Researcher: The target is a 6-phosphogluconate dehydrogenase NADP-binding domain-containing protein from Pseudomonadota.

Target sequence: MPRVAFIGLGRMGHGMAGRYLDAGFTVTLWNRSKAKAEDLIARGATWATSPEDAAIDADAVVTMVADDGASRAVWLGPKGAAKTAKAGTIAIECSTVSYDHVREMGRELNARGLIYVDCP

Starting minibinder sequence: SLPLQIHSIDIVIDGDDADIELRVSMPPGMRARIFISVRTADGREKEALLEVSSPGDAKARSEDAEVESVEPDPDDPNTFIIRLRRRLRRASS

Modelled complex:
């Protein structure tokens, strides 16, 4: 059963995470505010305390956050997902981010063995 | 929509060029930019950013590499095989 880490639960992120639960994925969630995750947790999603924690054993890590800075923080920050995501994990950026950001993140995450994909 | 899946990335270095083959599946209506890194024989990294759109109009393009083909996988109709050629150094001097 595929394991997906979902980082960022704004309106679109919340909806997408719900669709993964409906499709039978094992879903681990992180959001700056846990309150936005409570209904998804009640539906069987697992809460993580940080992006780093969410990425443990994930087959894919999906981010849907506000901007370039938020994206960099959840991937490469002190508790970022890149610290624990295994080599070969697909890093899926669903956030609206700049072209330069995509190339920068691609270089840094590929150096850690991740496959970086931007899907706005 | 379900996330895109990258089933394989195969890279063959032929002198100054890299032949890259991706097998990828995507939900209908998804557009994605896939970052691909190629390590040269001298250890340097060269990048290619591949833009892919699906469905029904499976197209791929890249500013860093020449897209040679985009074909459905004969064994899985939701999977596309994308072949690229990345120049690793300038051909002229």
């Amino acid at each position: 059963m595929p394991r997906v880490a979902f980082i960022g639960l704004g309106r679109m992120g919340h909806g997408m995470a719900g669709r993964y639960l409906d499709a039978g994925f094992t879903v681990t969630l992180w959001n700056r505010s846990k309150a936005k995750a409570e209904d998804l947790i009640a539906r069987g999603a697992t809460w993580a305390t940080s992006p780093e924690d969410a990425a443990i054993d994930a087959d894919a890590v999906v981010t849907m956050v506000a901007d370039d800075g938020a994206s960099r923080a959840v991937w490469l920050g002190p508790k970022g997902a890149a610290k624990t995501a295994k080599a070969g994990t697909i890093a899926i950026e669903c956030s609206t981010v700049s072209y330069d950001h995509v190339r920068e993140m691609g270089r840094e995450l590929n150096a850690r063995g991740l496959i970086y994909v931007d899907c706005p | 929509s379900l996330p895109l899946q990258i089933h394989s990335i195969d890279i063959v270095i032929d002198g100054d060029d890299a032949d890259i083959e991706l097998r990828v599946s995507m939900p209908p209506g998804m557009r994605a930019r896939i970052f691909i890194s190629v390590r040269t024989a001298d250890g340097r990294e060269k990048e290619a950013l591949l833009e892919v759109s699906s469905p029904g109009d499976a197209k791929a393009r890249s500013e860093d590499a020449e897209v040679e083909s985009v074909e459905p996988d004969p064994d899985d109709p939701n999977t596309f095989i994308i072949r690229l050629r990345r120049r690793l150094r300038r051909a002229s001097s």

Modeller: Every structure and every effect on binding discussed here is computed, not measured.

Researcher: What does glutamine in place of the binder's Glu63 do?

Modeller: It is predicted to be neutral. The loop glutamate hydrogen-bonds to the target's Tyr99, whereas glutamine only grazes it, so that bond seems to matter little. The baseline stays.

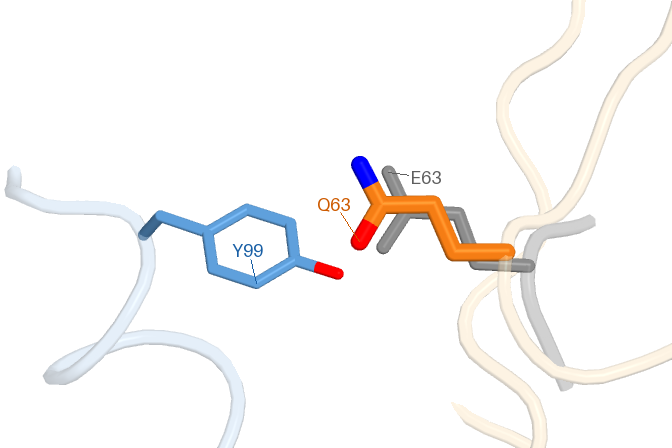
Glutamine in place of Glu63 near target Tyr99, with the old side chain gray, the new one orange and target residues blue. The close-ups each come from a single predicted structure, whose polar contacts are dashed; the text follows the consensus of the predictions, so the two can differ.

Researcher: And leucine in place of Glu68, in the binder's sixth strand?

Modeller: Predicted affinity rises, and this candidate becomes the baseline. Neither side chain makes lasting contact with the target, so the contacts don't explain the gain.

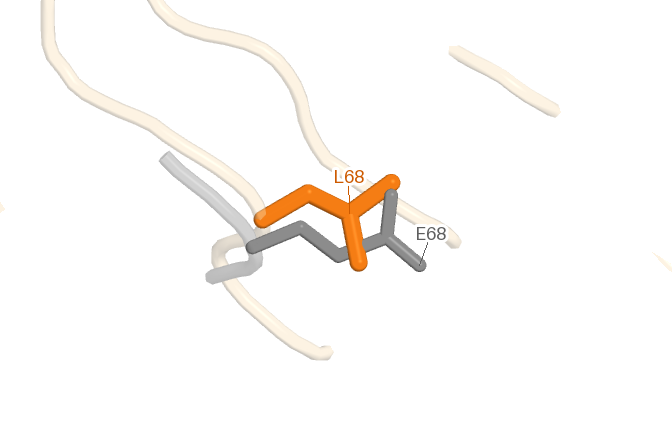
Leucine in place of Glu68, with no target residue close enough to draw.

Researcher: How does methionine in place of Leu49, in the fourth strand, fare?

Modeller: It is predicted to be damaging and is dropped. Leucine rests against Tyr99, Val102 and Arg103 on a target helix, while methionine just brushes Tyr99 and Arg103. The binder's Phe35 picks up Val102 but loses Arg107 and Asn110. Branched leucine probably fits this surface better than a long, flexible chain.

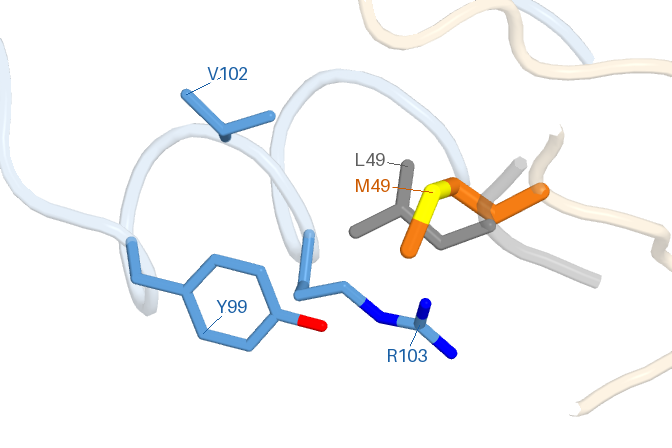
Methionine in place of Leu49, with target Tyr99, Val102 and Arg103.

Researcher: What about isoleucine in place of Pro3, phenylalanine in place of Leu4, glutamine in place of Ala32 and glutamate in place of Asp64, together?

Modeller: Predicted affinity falls sharply, and no reliable binding arrangement emerges. In the baseline, which we keep, Pro3 lies against the target's Tyr20, Leu4 meets its Val117, Ala32 skims its edge strand and Asp64 forms a salt bridge with its Arg103. No single substitution can be blamed.

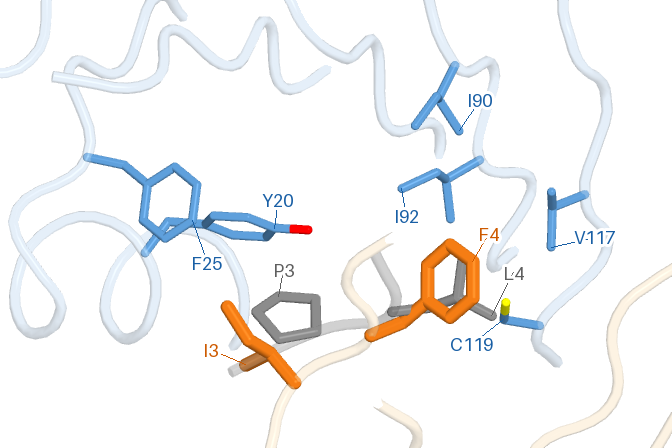
Phenylalanine in place of Leu4 and isoleucine in place of Pro3, overlaid on the earlier pose near target Tyr20, Phe25, Ile92 and Val117.

Researcher: What happens with tyrosine in place of Glu47, in the fourth strand?

Modeller: That is predicted to be deleterious, so Glu47 stays. Glutamate forms salt bridges with the target's Arg103 and Arg107, whereas uncharged tyrosine merely leans on Arg107. The binder's Arg33 gains contact with Tyr99, apparently too little to offset the lost charge pairing.

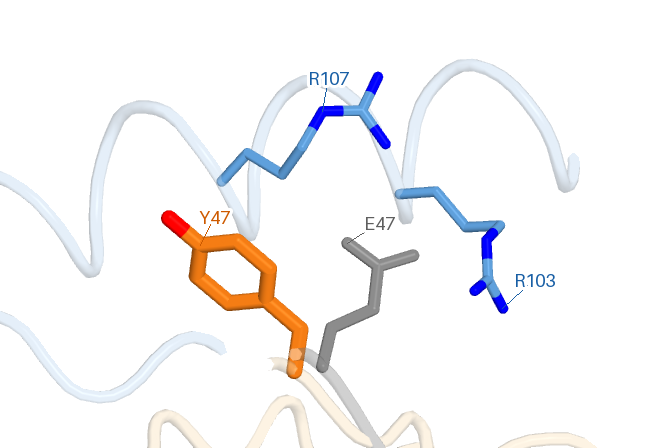
Tyrosine in place of Glu47, with target Arg103 and Arg107.

Researcher: And methionine in place of Pro3, in the N-terminal loop?

Modeller: It is predicted to be beneficial and is carried forward. Proline sat against the target's Tyr20, while methionine reaches Val4, Phe25, Ala60 and Ile92. The binder's Leu2 also settles against Arg19 and Tyr20. A long nonpolar side chain likely fills a hydrophobic patch that proline cannot reach.

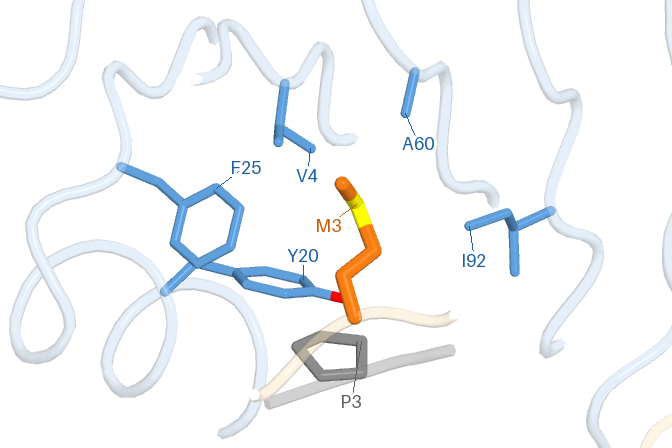
Methionine in place of Pro3, with target Val4, Tyr20, Phe25, Ala60 and Ile92.

Researcher: What of aspartate in place of Glu47?

Modeller: The substitution is predicted to be tolerated, with no real gain, so glutamate remains. Shorter aspartate keeps the salt bridge to the target's Arg107 but loses Arg103. Taken with the tyrosine result, this suggests that negative charge matters more here than reach.

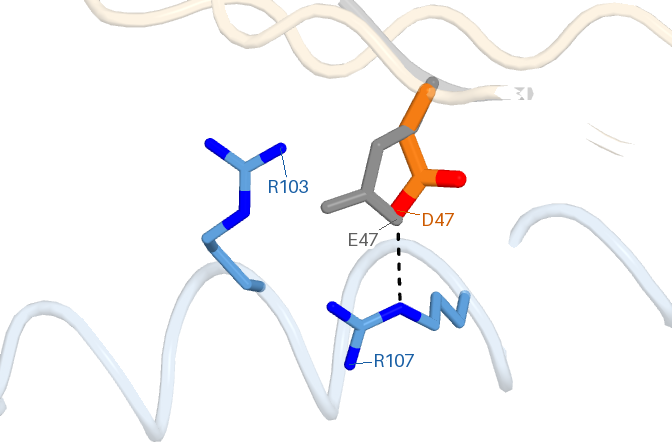
Aspartate in place of Glu47, with target Arg103 and Arg107.

Researcher: How about histidine in place of Leu2?

Modeller: Predicted affinity falls steeply, and we keep leucine. It nestles among the target's Arg19, Tyr20, Ala23 and Phe25, where histidine finds no stable contact. The binder's Met3 also loses Ile92. The more polar ring seems to loosen the loop's hydrophobic grip.

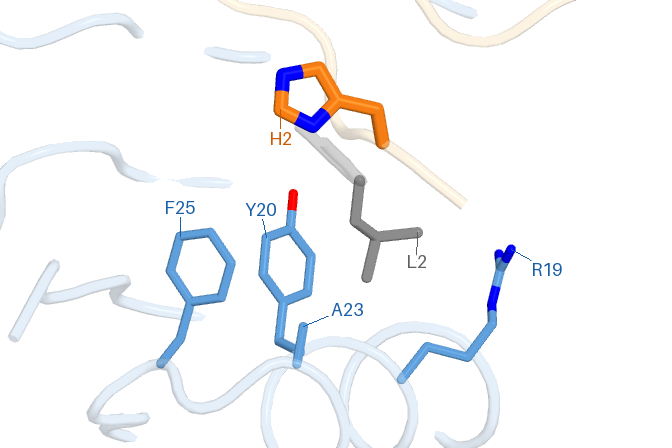
Histidine in place of Leu2, with target Arg19, Tyr20, Ala23 and Phe25.

Researcher: Suppose we combine asparagine in place of Leu4, leucine in place of Ile9, asparagine in place of Arg33 and serine in place of Glu47?

Modeller: The set is predicted to be severely damaging and is discarded. The binder docks differently, with Leu9 against the target's Ile92 and Val117, where Ile9 only grazed Ile115. Position 4 loses Val117, position 33 loses its backbone hydrogen bonding and salt bridge with Asp118, and position 47 loses both arginines. Short polar residues may be unable to hold these sites, though their effects can't be separated.

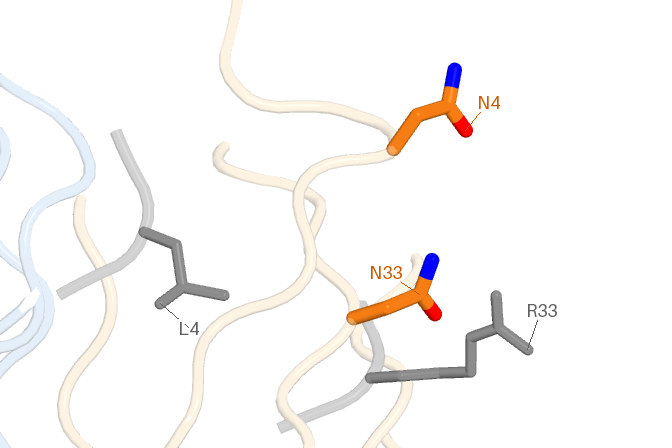
Asparagine in place of Arg33 and of Leu4, with the old binder overlaid on the new pose and no target residue close enough to draw.

Researcher: What does glutamine in place of Ile36, in the third strand, do?

Modeller: It is predicted to be strongly deleterious, leaving no dependable pose, so the baseline holds. Ile36 hardly touches the target's Asn110, and contacts alone don't explain this. Isoleucine favors strands and may support the one that pairs with the target.

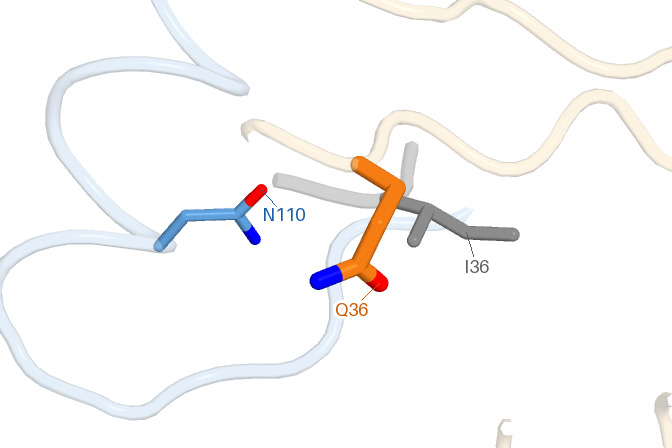
Glutamine in place of Ile36, with target Asn110.

Researcher: And glutamine in place of Ala32, leucine in place of Ile36, aspartate in place of Ser37 and asparagine in place of Glu63?

Modeller: Predicted affinity falls a long way, and the complex cannot be modelled with confidence. Of the original residues, only Ser37 sits firmly against the target, at Asn110. Altering so much of the third strand may disturb its pairing, but the cause is unresolved. Nothing is kept.

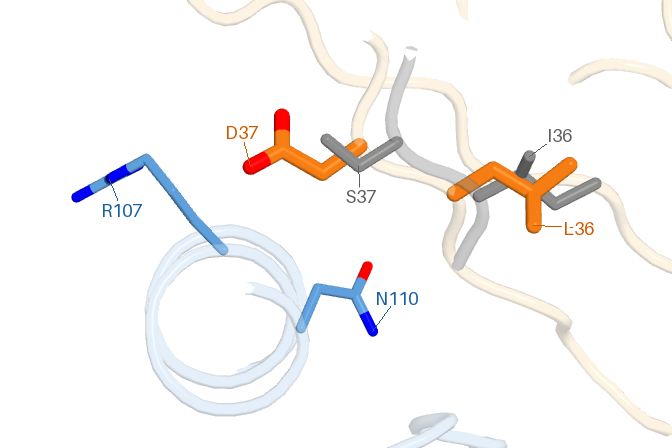
Aspartate in place of Ser37 and leucine in place of Ile36, with target Arg107 and Asn110.

Researcher: What about aspartate in place of Arg33, in that same strand?

Modeller: That is predicted to be very damaging and is not adopted. Backbone hydrogen bonding to the target's Asp118 survives, but the salt bridge gives way to neighboring negative charges, which probably repel. The binder's Leu49 also loses Val102 and Arg103, and its Asp64 loses Arg103, while its Met30 and Ala32 gain Cys119.

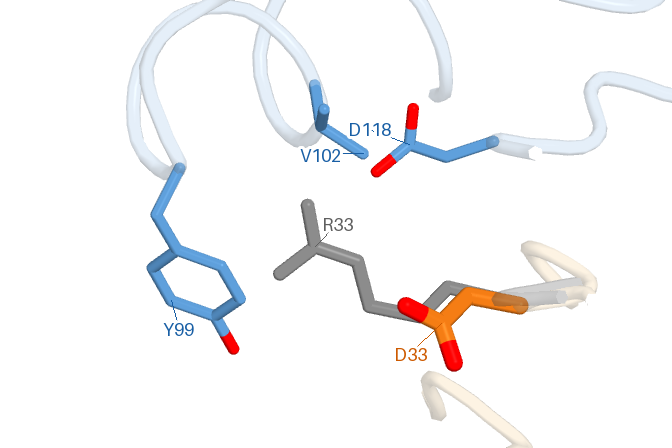
Aspartate in place of Arg33, with target Tyr99, Val102 and Asp118.

Researcher: How do isoleucine in place of Leu4, valine in place of Ile6, valine in place of Leu22 and methionine in place of Arg33 fare together?

Modeller: They are predicted to be advantageous, and all enter the baseline. Ile4 adds the target's Ile92 to Val117, Val6 adds Ile90 to Ile115, and position 22 stays off the interface. Met33 gives up the salt bridge but stays against Asp118, keeps the backbone bonding and gains Tyr99 and Val102. Broader hydrophobic contact plausibly helps, though no substitution can take the credit alone.

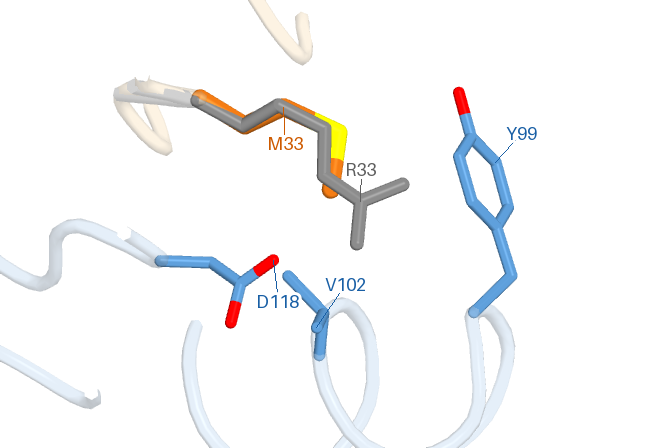
Methionine in place of Arg33, with target Tyr99, Val102 and Asp118.

Researcher: What of tyrosine in place of Val6, tyrosine in place of Met30, threonine in place of Ser37 and leucine in place of Glu63?

Modeller: Predicted affinity falls drastically, with no trustworthy pose, and the baseline stands. Val6 had fitted against the target's Ile90 and Ile115, and Ser37 had hydrogen-bonded to Asn110, while Met30 and Glu63 were peripheral. Tyrosine may be too bulky at position 6, but that is untested on its own.

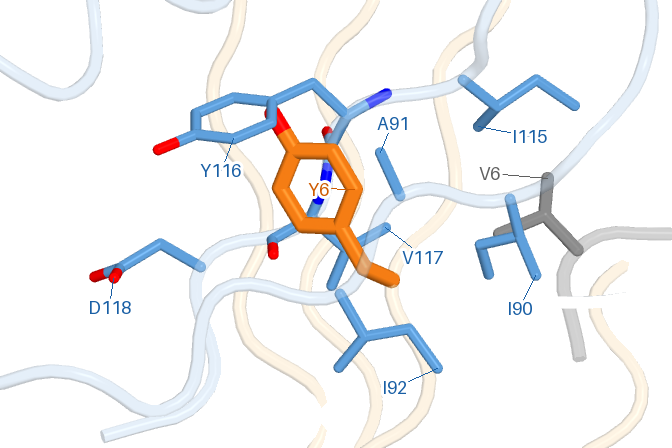
Tyrosine in place of Val6, overlaid on the earlier pose near target Ile90, Ile92, Ile115 and Val117.

Researcher: And leucine in place of Ile4, lysine in place of Arg31, tyrosine in place of Met33 and methionine in place of Leu49?

Modeller: This candidate is predicted to be deleterious and is set aside. Leu4 loses the target's Ile92, while Lys31 stays as marginal as arginine. Tyr33 keeps its backbone bonding but trades Tyr99 and Val102 for Pro120, and Met49 also loses Tyr99. Thinner contact with that helix may contribute, as Met49 alone suggested.

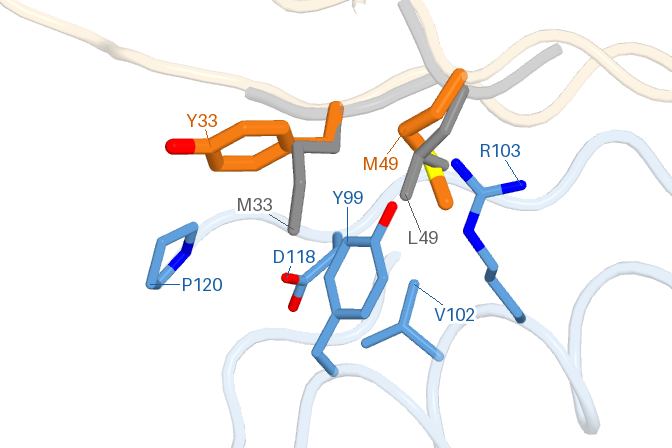
Tyrosine in place of Met33 and methionine in place of Leu49, with target Tyr99, Val102, Arg103, Asp118 and Pro120.

Researcher: What happens with valine in place of Ile4, leucine in place of Ala32, methionine in place of Ser37 and leucine in place of Glu51?

Modeller: The combination is predicted to be highly damaging and is dropped. Val4 swaps the target's Ile92 for Ile90, Leu32 only skims the edge strand, and Met37 lets go of Asn110. The binder's Met3 loses Ala60 and Ile92, and its Met33 loses backbone bonding to Asp118. New contacts, including Leu51 on Tyr99 and a salt bridge from Arg31 to Asp118, apparently cannot compensate.

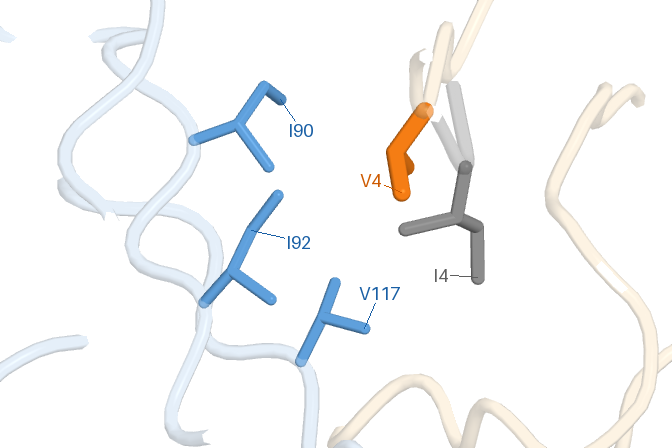
Valine in place of Ile4, with target Ile90, Ile92 and Val117.

Researcher: Which design is best overall?

Modeller: The one carrying Met3, Ile4, Val6, Val22, Met33 and Leu68. Its predicted affinity is far above the start's, and its interface is modelled with confidence.

Final sequence: SLMIQVHSIDIVIDGDDADIEVRVSMPPGMRAMIFISVRTADGREKEALLEVSSPGDAKARSEDAEVLSVEPDPDDPNTFIIRLRRRLRRASS

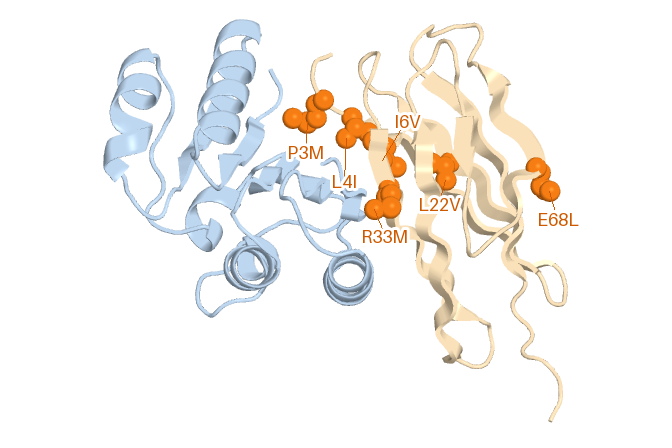
The final complex, with the target pale blue, the binder pale orange and side chains that differ from the start as orange spheres.

Researcher: What does this target want from a binder?

Modeller: The predictions favor a hydrophobic N-terminal anchor: leucine at position 2 against the target's Arg19, Tyr20 and Ala23, long methionine at 3 reaching Phe25 and Ile92, and branched aliphatic residues at 4 and 6 over Ile90, Ile92, Ile115 and Val117.

They also favor strand pairing, from the backbones of binder Met33 and Phe35 to target Asp118 and Tyr116, with Ile34 on Val117. Along the target's neighboring helix, Met33, Phe35 and Leu49 supply nonpolar contact, small Ser37 meets Asn110, and acidic residues at 47 and 64 pair with the arginines.

They disfavor histidine at 2, negative charge at 33, glutamine at 36, tyrosine at 47 and methionine at 49. Replacing Ala32 or Ser37 also looks risky, though that evidence comes only from combined substitutions.